Substitutions in an antibody Fv modelled against a putative nucleotidyltransferase

The target is a putative nucleotidyltransferase from Bacillota: MVNNLDERIVLRIREIGQLYPIERIVLFGSRARGDHRPTSDIDLAIFPLPGLNSRGHMISDLDELNTLLKIDTLIINRGVEPKIIDNILKEGVTLYERAGDKTP

Starting Fv, with heavy (HC) and light (LC) chains each numbered sequentially: VH: EVKLVESGGGLVKPGGSLKLSCAASGFTFSKSFMSWVRQSPEKRLEWVAEVGRGGSKTYYPDTVTGRFTISRDNAKNILYLEMSSLRSEDTAMYYCTRYERDVEANQLYVYWGQGTLVTVSA VL: DILLTQSPASLSASVGETVTITCRASENIGSYLAWYQQKQGKSPQLLVYNAKNLAEGVPSRFSGSGSDTQFSLKINTLQPEDFGTYYCQHLDLKPYTFGGGTKLEIK

Here is the predicted structure of the unmutated complex.
Amino acid sequence: MVNNLDERIVLRIREIGQLYPIERIVLFGSRARGDHRPTSDIDLAIFPLPGLNSRGHMISDLDELNTLLKIDTLIINRGVEPKIIDNILKEGVTLYERAGDKTP
Amino acid sequence: EVKLVESGGGLVKPGGSLKLSCAASGFTFSKSFMSWVRQSPEKRLEWVAEVGRGGSKTYYPDTVTGRFTISRDNAKNILYLEMSSLRSEDTAMYYCTRYERDVEANQLYVYWGQGTLVTVSA
Amino acid sequence: DILLTQSPASLSASVGETVTITCRASENIGSYLAWYQQKQGKSPQLLVYNAKNLAEGVPSRFSGSGSDTQFSLKINTLQPEDFGTYYCQHLDLKPYTFGGGTKLEIK
């Protein structure tokens, strides 16, 4: 179990993160807090990197996650309400984060 | 070599149905988004359907929603378009298209087949 | 739906000239724009993606530029094989609409 999600779903989310210019993918909402119902949505915040040029295709990959649960995707940009971003930072669980440059 | 070969086009009366096929080879089919794009006699291009890599999610513009159904068979490497309730404005050359981003190579692969002609005439 | 307006609709030019074709989007699409070339009797082929990246095998005389709502395709030193029709397409949110095309003819 990873943050109340099937491990195979989490692995697929990480694969999608590698396929696109994405800084990180954060689970938020009730599943991140742990107060969800079994039928609760999967709320994902996507922190993009410059050059994300296939938004429609990225969302399509997320829509195909192997689950009957609804996937709610929020792409973080400057137009997103700061309160929403604050809640994500407070309660979110990082599922994917792009590795930084590692100095030898 | 990448190959996309469409078939199933033809002449049909308004209200009729057709099923198009696209045989694909030369790439890993299941890693690609597959779509249908049509070109009208006036040379206008319109994206009309897309299916996700796994085949479980499909997408359409309002112009064809409810009349067209895209599907894919990843075991056979075939893309399909089932068309029903055809109208004269559906007359077009129908192209099978492959979209695949290769992040490692920093490349985008977008390939079009040669098309199959659908003519809807009263 | 995002509307793409190409201009000009047609263009006449001689071999050796430099031409520019434009594509204007009705909304900000970032860099989510591709350019295609369609020669007479053939299917379209990708020239440029992400507004400015040349597709594999495309000659360097082609260049794309722009972002947000205004985009251009420039063809330096036209060659005989460059005549045909050019289309822009956005790959932002669905539906992935196309511009109306620009027919490039021999003067």

All structures and binding effects described here are predicted, not measured.

Trial 1. The starting design receives HC Arg53Thr + LC Tyr96Trp. HC Arg53 forms a salt bridge with target Asp61 and hydrogen bonds with target Tyr20 and Glu64, while LC Tyr96 rests against target Gly56 and His57. Predicted affinity falls sharply, and the starting design remains the current lead. The variant cannot be placed reliably on the target. Either the lost charge or the larger ring could be responsible.

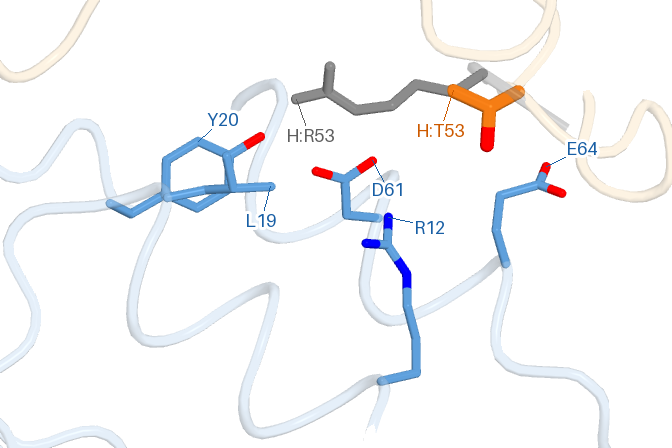
HC Arg53Thr, with the old side chain in gray, the new one in orange, and target Arg12, Leu19, Tyr20, Asp61 and Glu64 in blue. The close-ups each come from a single predicted structure, whose polar contacts are dashed; a bond that most other predictions lack is treated as absent in the text.

Trial 2. HC Arg53His alone replaces the CDR-H2 arginine that pairs with target Asp61. The variant ranks lower than the current lead. Its binding mode is uncertain, but histidine, shorter and mostly uncharged, is probably a poorer partner for the aspartate.

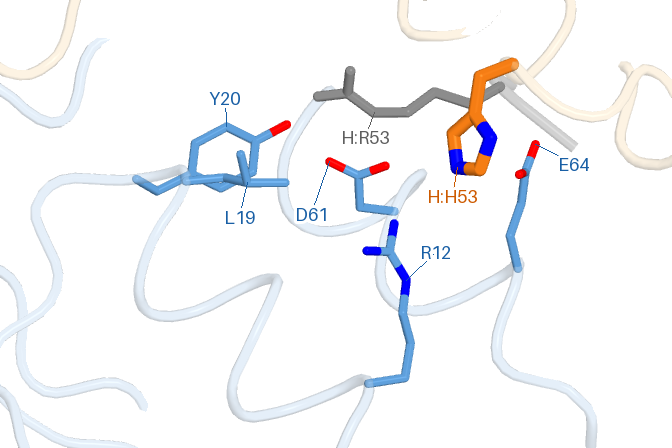
HC Arg53His near target Arg12, Tyr20, Asp61 and Glu64.

Trial 3. HC Ser56Thr + LC Leu93Phe alters a serine hydrogen-bonded to target Glu64 and a leucine lying against target Arg55. Computed binding is essentially unchanged, and neither substitution is kept. Threonine preserves the hydroxyl and the hydrogen bonds, while phenylalanine also reaches target Ile59, to no evident benefit.

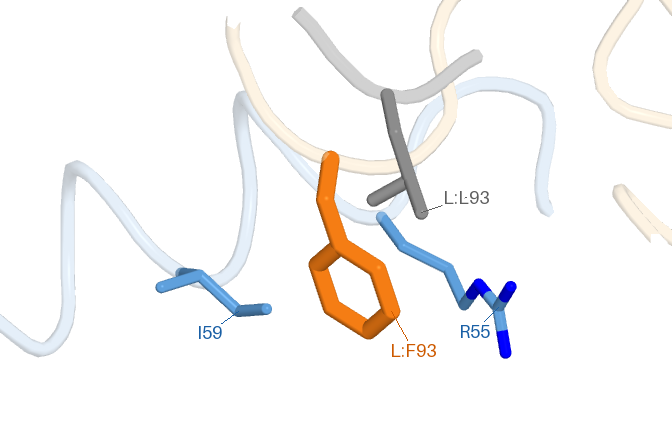
LC Leu93Phe beside target Arg55 and Ile59.

Trial 4. LC Tyr32Phe + LC Tyr96Phe removes two hydroxyls. LC Tyr32, in CDR-L1, hydrogen-bonds to the backbone of target Leu52 and contacts target Leu52, Asn53 and Arg55; LC Tyr96, in CDR-L3, meets target Gly56 and His57. Predicted affinity rises, and this variant becomes the current lead. LC Phe32 gives up the hydrogen bond but adds contact with target Ser54 and Ile75, and LC Phe96 keeps its partners. Elsewhere, HC Val103 gains target Tyr20 and Pro21, while HC Arg53 and Lys57 lose backbone hydrogen bonds to target Glu64. The less polar rings may settle better against the target, although neither substitution can be credited separately.

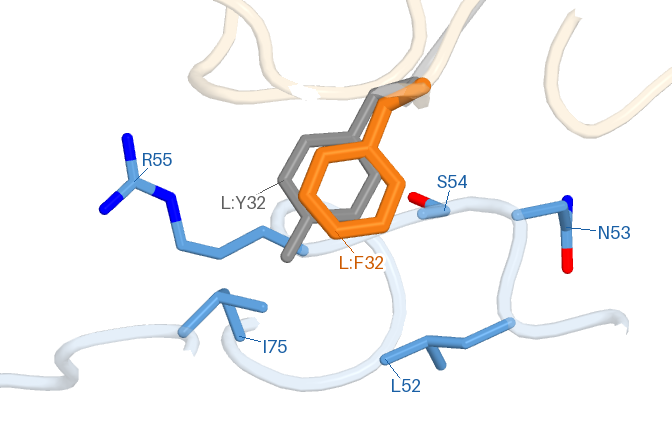
LC Tyr32Phe with target Leu52 to Arg55 and Ile75, the old binder superposed on the new pose.

Trial 5. HC Tyr99Arg + LC Leu93Phe changes the CDR-H3 ring that lies against target His57 and the leucine beside target Arg55. By the model, this variant is far less likely to bind than the current lead. No dependable complex emerges. Because LC Leu93Phe appears tolerated in trial 3, suspicion falls on the exchange of a ring for a positive charge, though that is not tested alone.

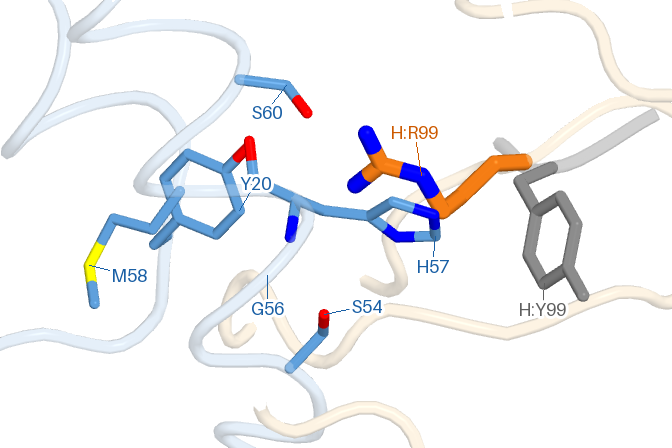
HC Tyr99Arg near target Tyr20, Ser54, His57 and Ser60, the variant superposed on the earlier design's pose.

Trial 6. HC Arg53Gly removes the side chain that, in the current lead, lies along target Asp61 and pairs with its charge. Computed binding goes down. Glycine makes no consistent contact, and nearby HC Ser56 loses a hydrogen bond to target Glu64. The arginine probably helps hold CDR-H2 against this acidic helix face.

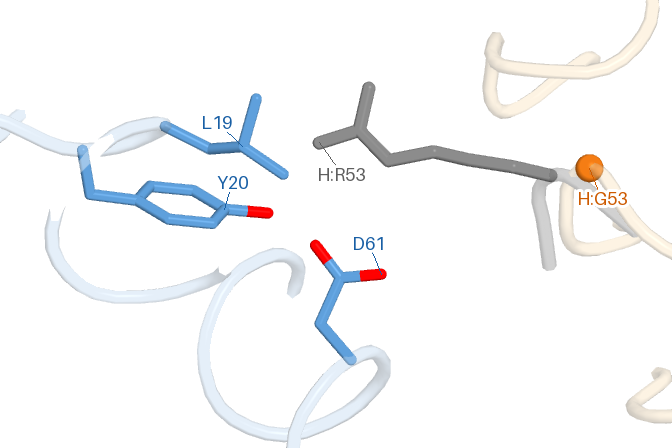
HC Arg53Gly near target Leu19, Tyr20 and Asp61.

Trial 7. LC Leu91Tyr changes a CDR-L3 residue that touches target Ser54 and whose backbone hydrogen-bonds to target Ser54, Arg55 and Gly56. The predicted effect is strongly negative. The model finds no convincing placement for the variant. Where two backbones approach so closely, there may be no room for a tyrosine ring.

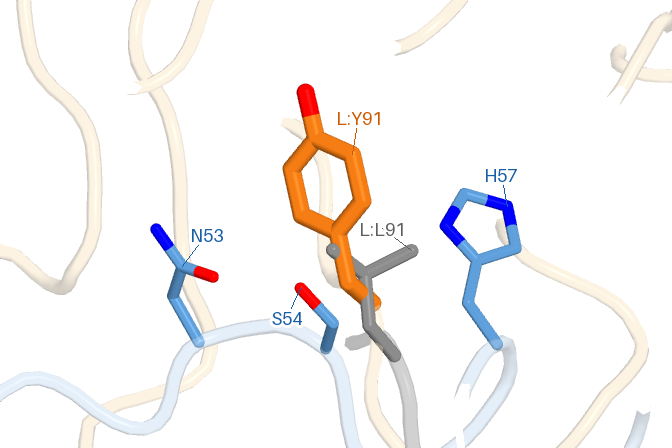
LC Leu91Tyr with target Asn53, Ser54 and His57.

Trial 8. HC Phe33Tyr adds a hydroxyl to the CDR-H1 ring that sits against target His57, Ser60 and Asp61. The variant ranks lower than the current lead. Tyrosine retains those contacts and adds hydrogen bonds to target Asp61, while bonds from HC Tyr59 to target Asp63 and from LC Lys94 to target Gly56 disappear. The new bonds may not repay the cost of stripping water from the hydroxyl and fitting it in.

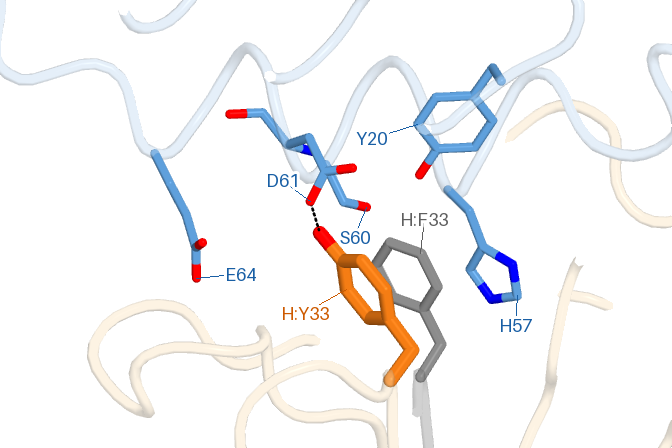
HC Phe33Tyr with target Tyr20, His57, Ser60, Asp61 and Glu64.

Trial 9. HC Arg53His + HC Tyr59Leu replaces the partner of target Asp61 and a tyrosine that touches target Ser60 and hydrogen-bonds to target Asp63. Predicted affinity falls steeply. The modelled complex is too uncertain to show contacts. Loss of the salt bridge probably contributes, but the current lead has changed since trial 2, so the larger drop cannot be assigned to the leucine.

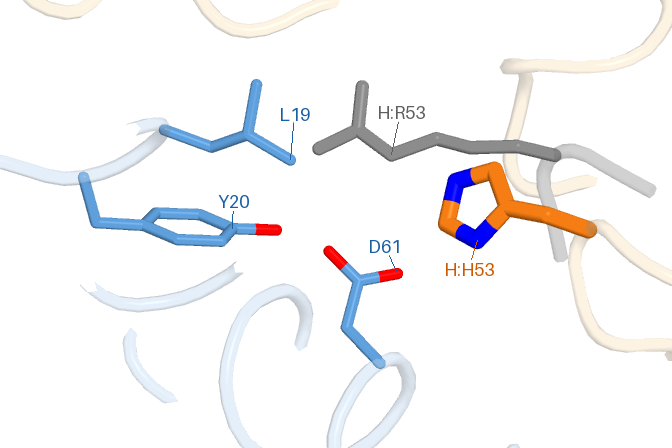
HC Arg53His beside target Leu19, Tyr20 and Asp61.

Trial 10. HC Lys57Leu + LC Phe32Leu alters a lysine lying against target Asp63 and Glu64 and the ring covering target Leu52 to Arg55 and Ile75. The predicted effect is negative. HC Leu57 keeps the lysine's partners, whereas LC Leu32 reaches only target Asn53. That smaller footprint is the likelier cause, although removing a positive charge beside two acids may also matter.

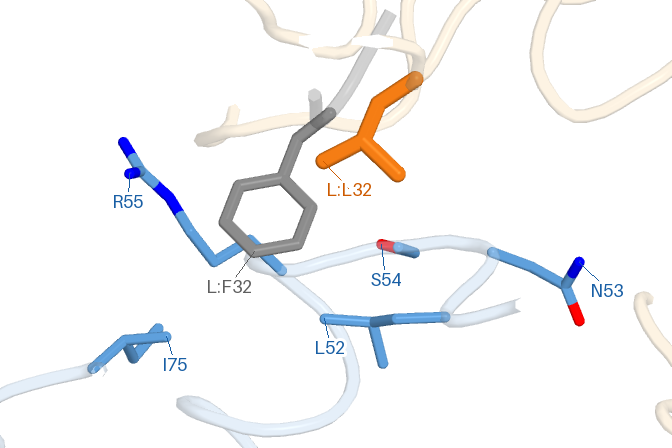
LC Phe32Leu with target Leu52 to Arg55 and Ile75.

Trial 11. LC Lys94Tyr replaces a CDR-L3 lysine that hydrogen-bonds to target Ser60 and the backbone of target Gly56. Computed binding goes up, and the substitution joins the current lead. Tyrosine makes neither bond and instead lies against target Gly56. HC Tyr59 shifts its hydrogen bond from target Asp63 to Ser60, and backbone bonds form from HC Lys57 to target Glu64 and from LC Asp92 to target Arg55. Glycine leaves the helix backbone exposed, which plausibly suits a flat ring better than a flexible, charged chain.

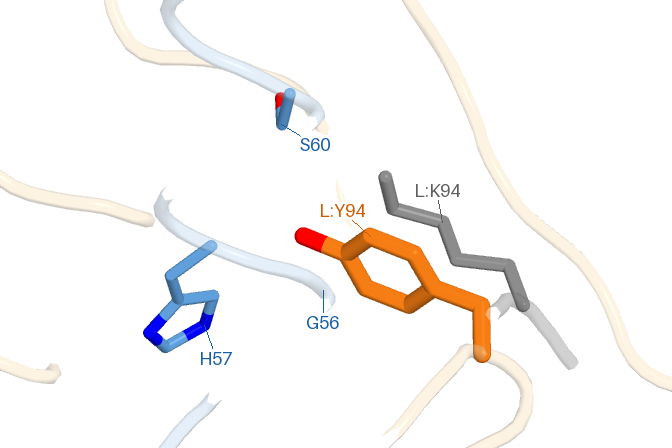
LC Lys94Tyr with target Gly56, His57 and Ser60.

Trial 12. HC Gly52Arg adds a long side chain where glycine only grazes target Ser60 and Glu64. The variant ranks about level with the current lead and is not retained. Arginine hydrogen-bonds to the backbone of target Ser60 and contacts target Asp63 and Glu64, but HC Arg53 loses its bond to target Tyr20, and HC Gly54 its bond to target Glu64. The gains and losses may cancel.

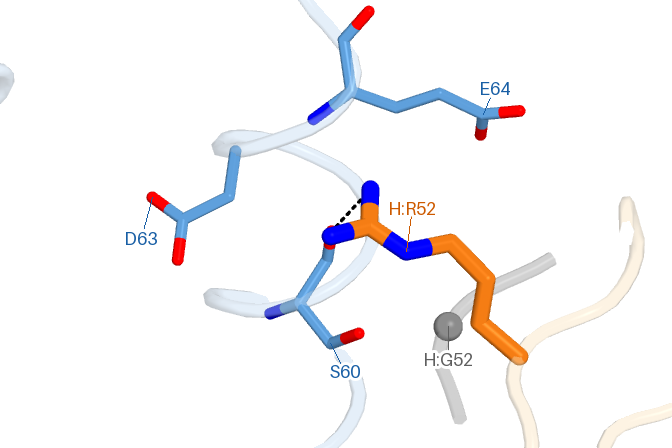
HC Gly52Arg near target Ser60, Asp63 and Glu64.

Trial 13. LC Leu93Asn puts a polar residue in place of the leucine against target Arg55. Predicted affinity holds steady, and the current lead stands. Asparagine merely brushes target Arg55, Gly56 and Ile59. Together with trial 3, this suggests that the side chain here contributes little.

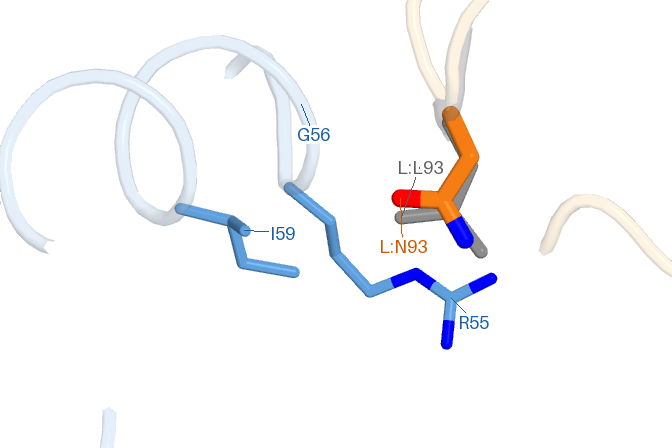
LC Leu93Asn with target Arg55, Gly56 and Ile59.

Trial 14. HC Glu50Gln + HC Arg101Leu removes two charges. HC Glu50 hydrogen-bonds to target His57, and HC Arg101 to target Asn53 and the backbone of target Gly51. The predicted effect is neutral, and neither substitution is carried forward. Glutamine preserves the bond to the histidine, while leucine rests on target Tyr20 and Pro21. Nonpolar contact may compensate for the arginine's lost hydrogen bonds.

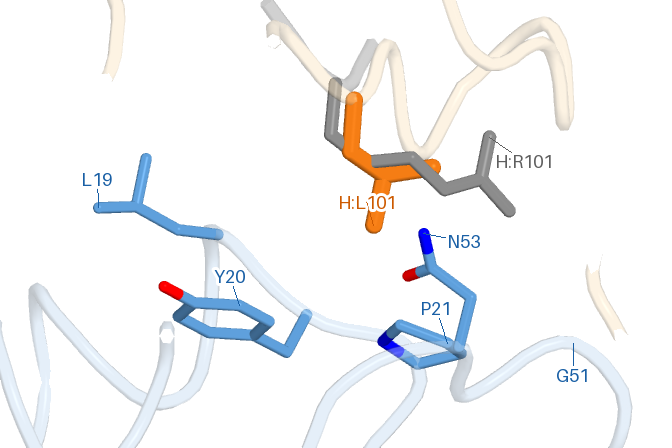
HC Arg101Leu with target Leu19, Tyr20, Pro21, Gly51 and Asn53.

Trial 15. HC Gly55Tyr + LC Phe96Leu changes a glycine whose backbone bonds to target Glu64 and the ring against target His57. By the model, the variant is less likely to bind than the current lead. The backbone bond survives, but LC Leu96 scarcely reaches the histidine, and LC Phe32 loses contact with target Leu52. Looser packing is a plausible cause, though replacing a loop glycine could also introduce strain.

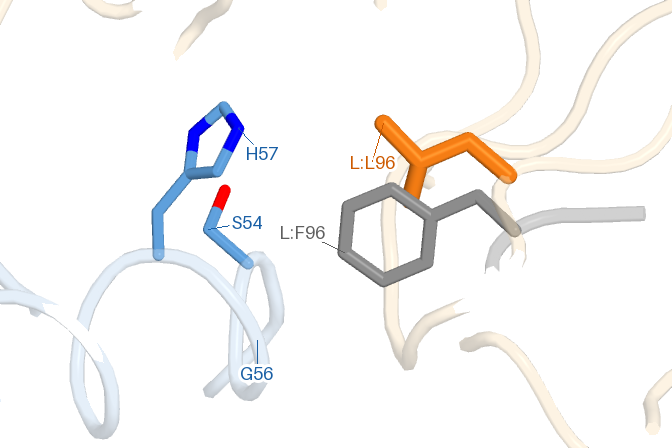
LC Phe96Leu near target Ser54, Gly56 and His57.

Trial 16. HC Tyr59Ile replaces the CDR-H2 tyrosine that now touches and hydrogen-bonds to target Ser60. Computed binding stays about the same, and the tyrosine is retained. Isoleucine has no stable contact, but HC Lys57 gains contact with target Ser60 and a salt bridge to target Asp63, which may make up the difference.

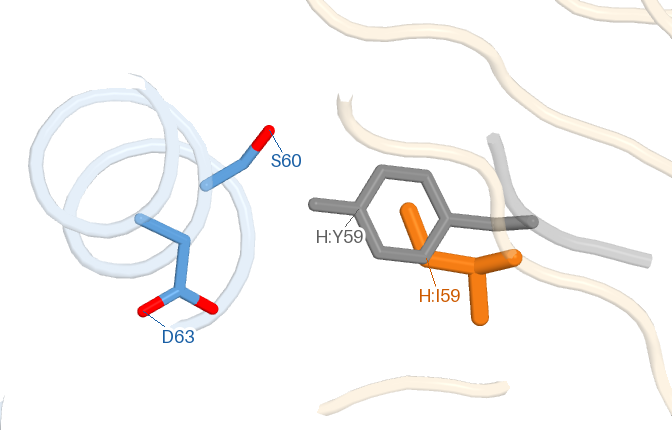
HC Tyr59Ile with target Ser60 and Asp63.

Trial 17. HC Arg53Lys + HC Ser56Asp alters the arginine that engages target Tyr20, Asp61 and Glu64 and the serine hydrogen-bonded to that glutamate. Predicted affinity falls. Lysine keeps the salt bridge and backbone bond but loses the hydrogen bond to target Tyr20. Aspartate keeps its backbone bond but sets a negative charge beside target Glu64. Repulsion is a likely contributor, though the two effects are not separated.

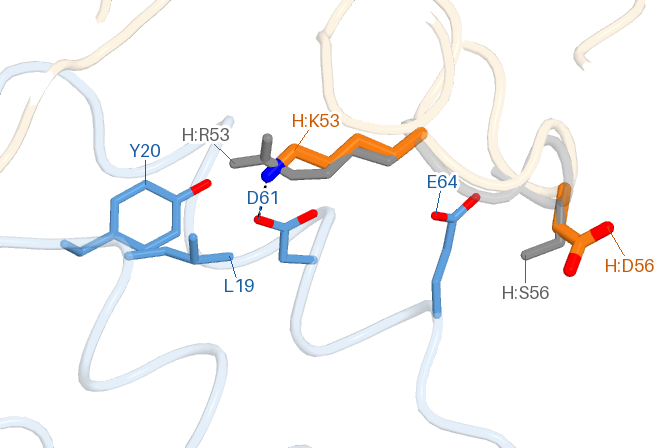
HC Arg53Lys + HC Ser56Asp with target Leu19, Tyr20, Asp61 and Glu64.

Trial 18. HC Gly54Thr changes another CDR-H2 glycine whose backbone bonds to target Glu64. The variant ranks about the same as the current lead and is not adopted. Threonine keeps that bond and adds a side-chain hydrogen bond and packing with the same glutamate. The contacts do not explain why no gain follows.

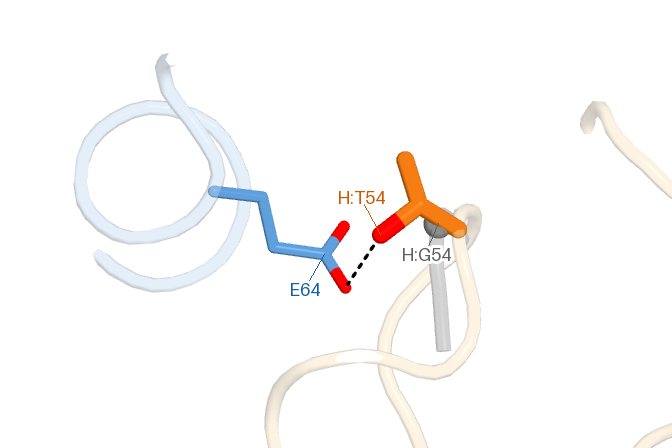
HC Gly54Thr beside target Glu64.

The best design overall comes from trial 11 and carries LC Tyr32Phe + LC Lys94Tyr + LC Tyr96Phe. It ranks far higher than the starting design in predicted binding, and its interface is modelled with moderate confidence.

Final Fv: VH: EVKLVESGGGLVKPGGSLKLSCAASGFTFSKSFMSWVRQSPEKRLEWVAEVGRGGSKTYYPDTVTGRFTISRDNAKNILYLEMSSLRSEDTAMYYCTRYERDVEANQLYVYWGQGTLVTVSA VL: DILLTQSPASLSASVGETVTITCRASENIGSFLAWYQQKQGKSPQLLVYNAKNLAEGVPSRFSGSGSDTQFSLKINTLQPEDFGTYYCQHLDLYPFTFGGGTKLEIK

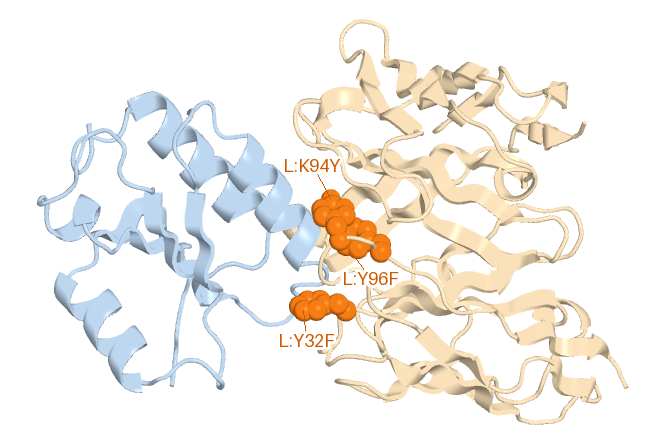
The whole final complex, with the target in pale blue, the binder in pale orange, and side chains that differ from the start as orange spheres.

Against the acidic helix face at target Asp61 and Glu64, the predictions favor arginine at HC 53 and a CDR-H2 backbone, from HC 54 to 57, that hydrogen-bonds to the glutamate, with a small hydroxyl side chain at HC 56. Over target Leu52 to His57 they favor aromatic rings: phenylalanine at HC 33, LC 32 and LC 96, and tyrosine at LC 94 and HC 99. Of these ring positions, only HC 33 and LC 94 are tested singly. They also favor keeping leucine at LC 91, where the CDR-L3 backbone meets the target and neighboring LC Asp92 pairs with target Arg55.

The predictions disfavor replacing HC Arg53, adding a hydroxyl at HC 33 and placing a bulky ring at LC 91. Paired substitutions also caution against an acid at HC 56, arginine at HC 99, and leucine at LC 32 or LC 96. HC 52, HC 54 and LC 93 appear tolerant of change, but extra contacts there do not raise predicted affinity.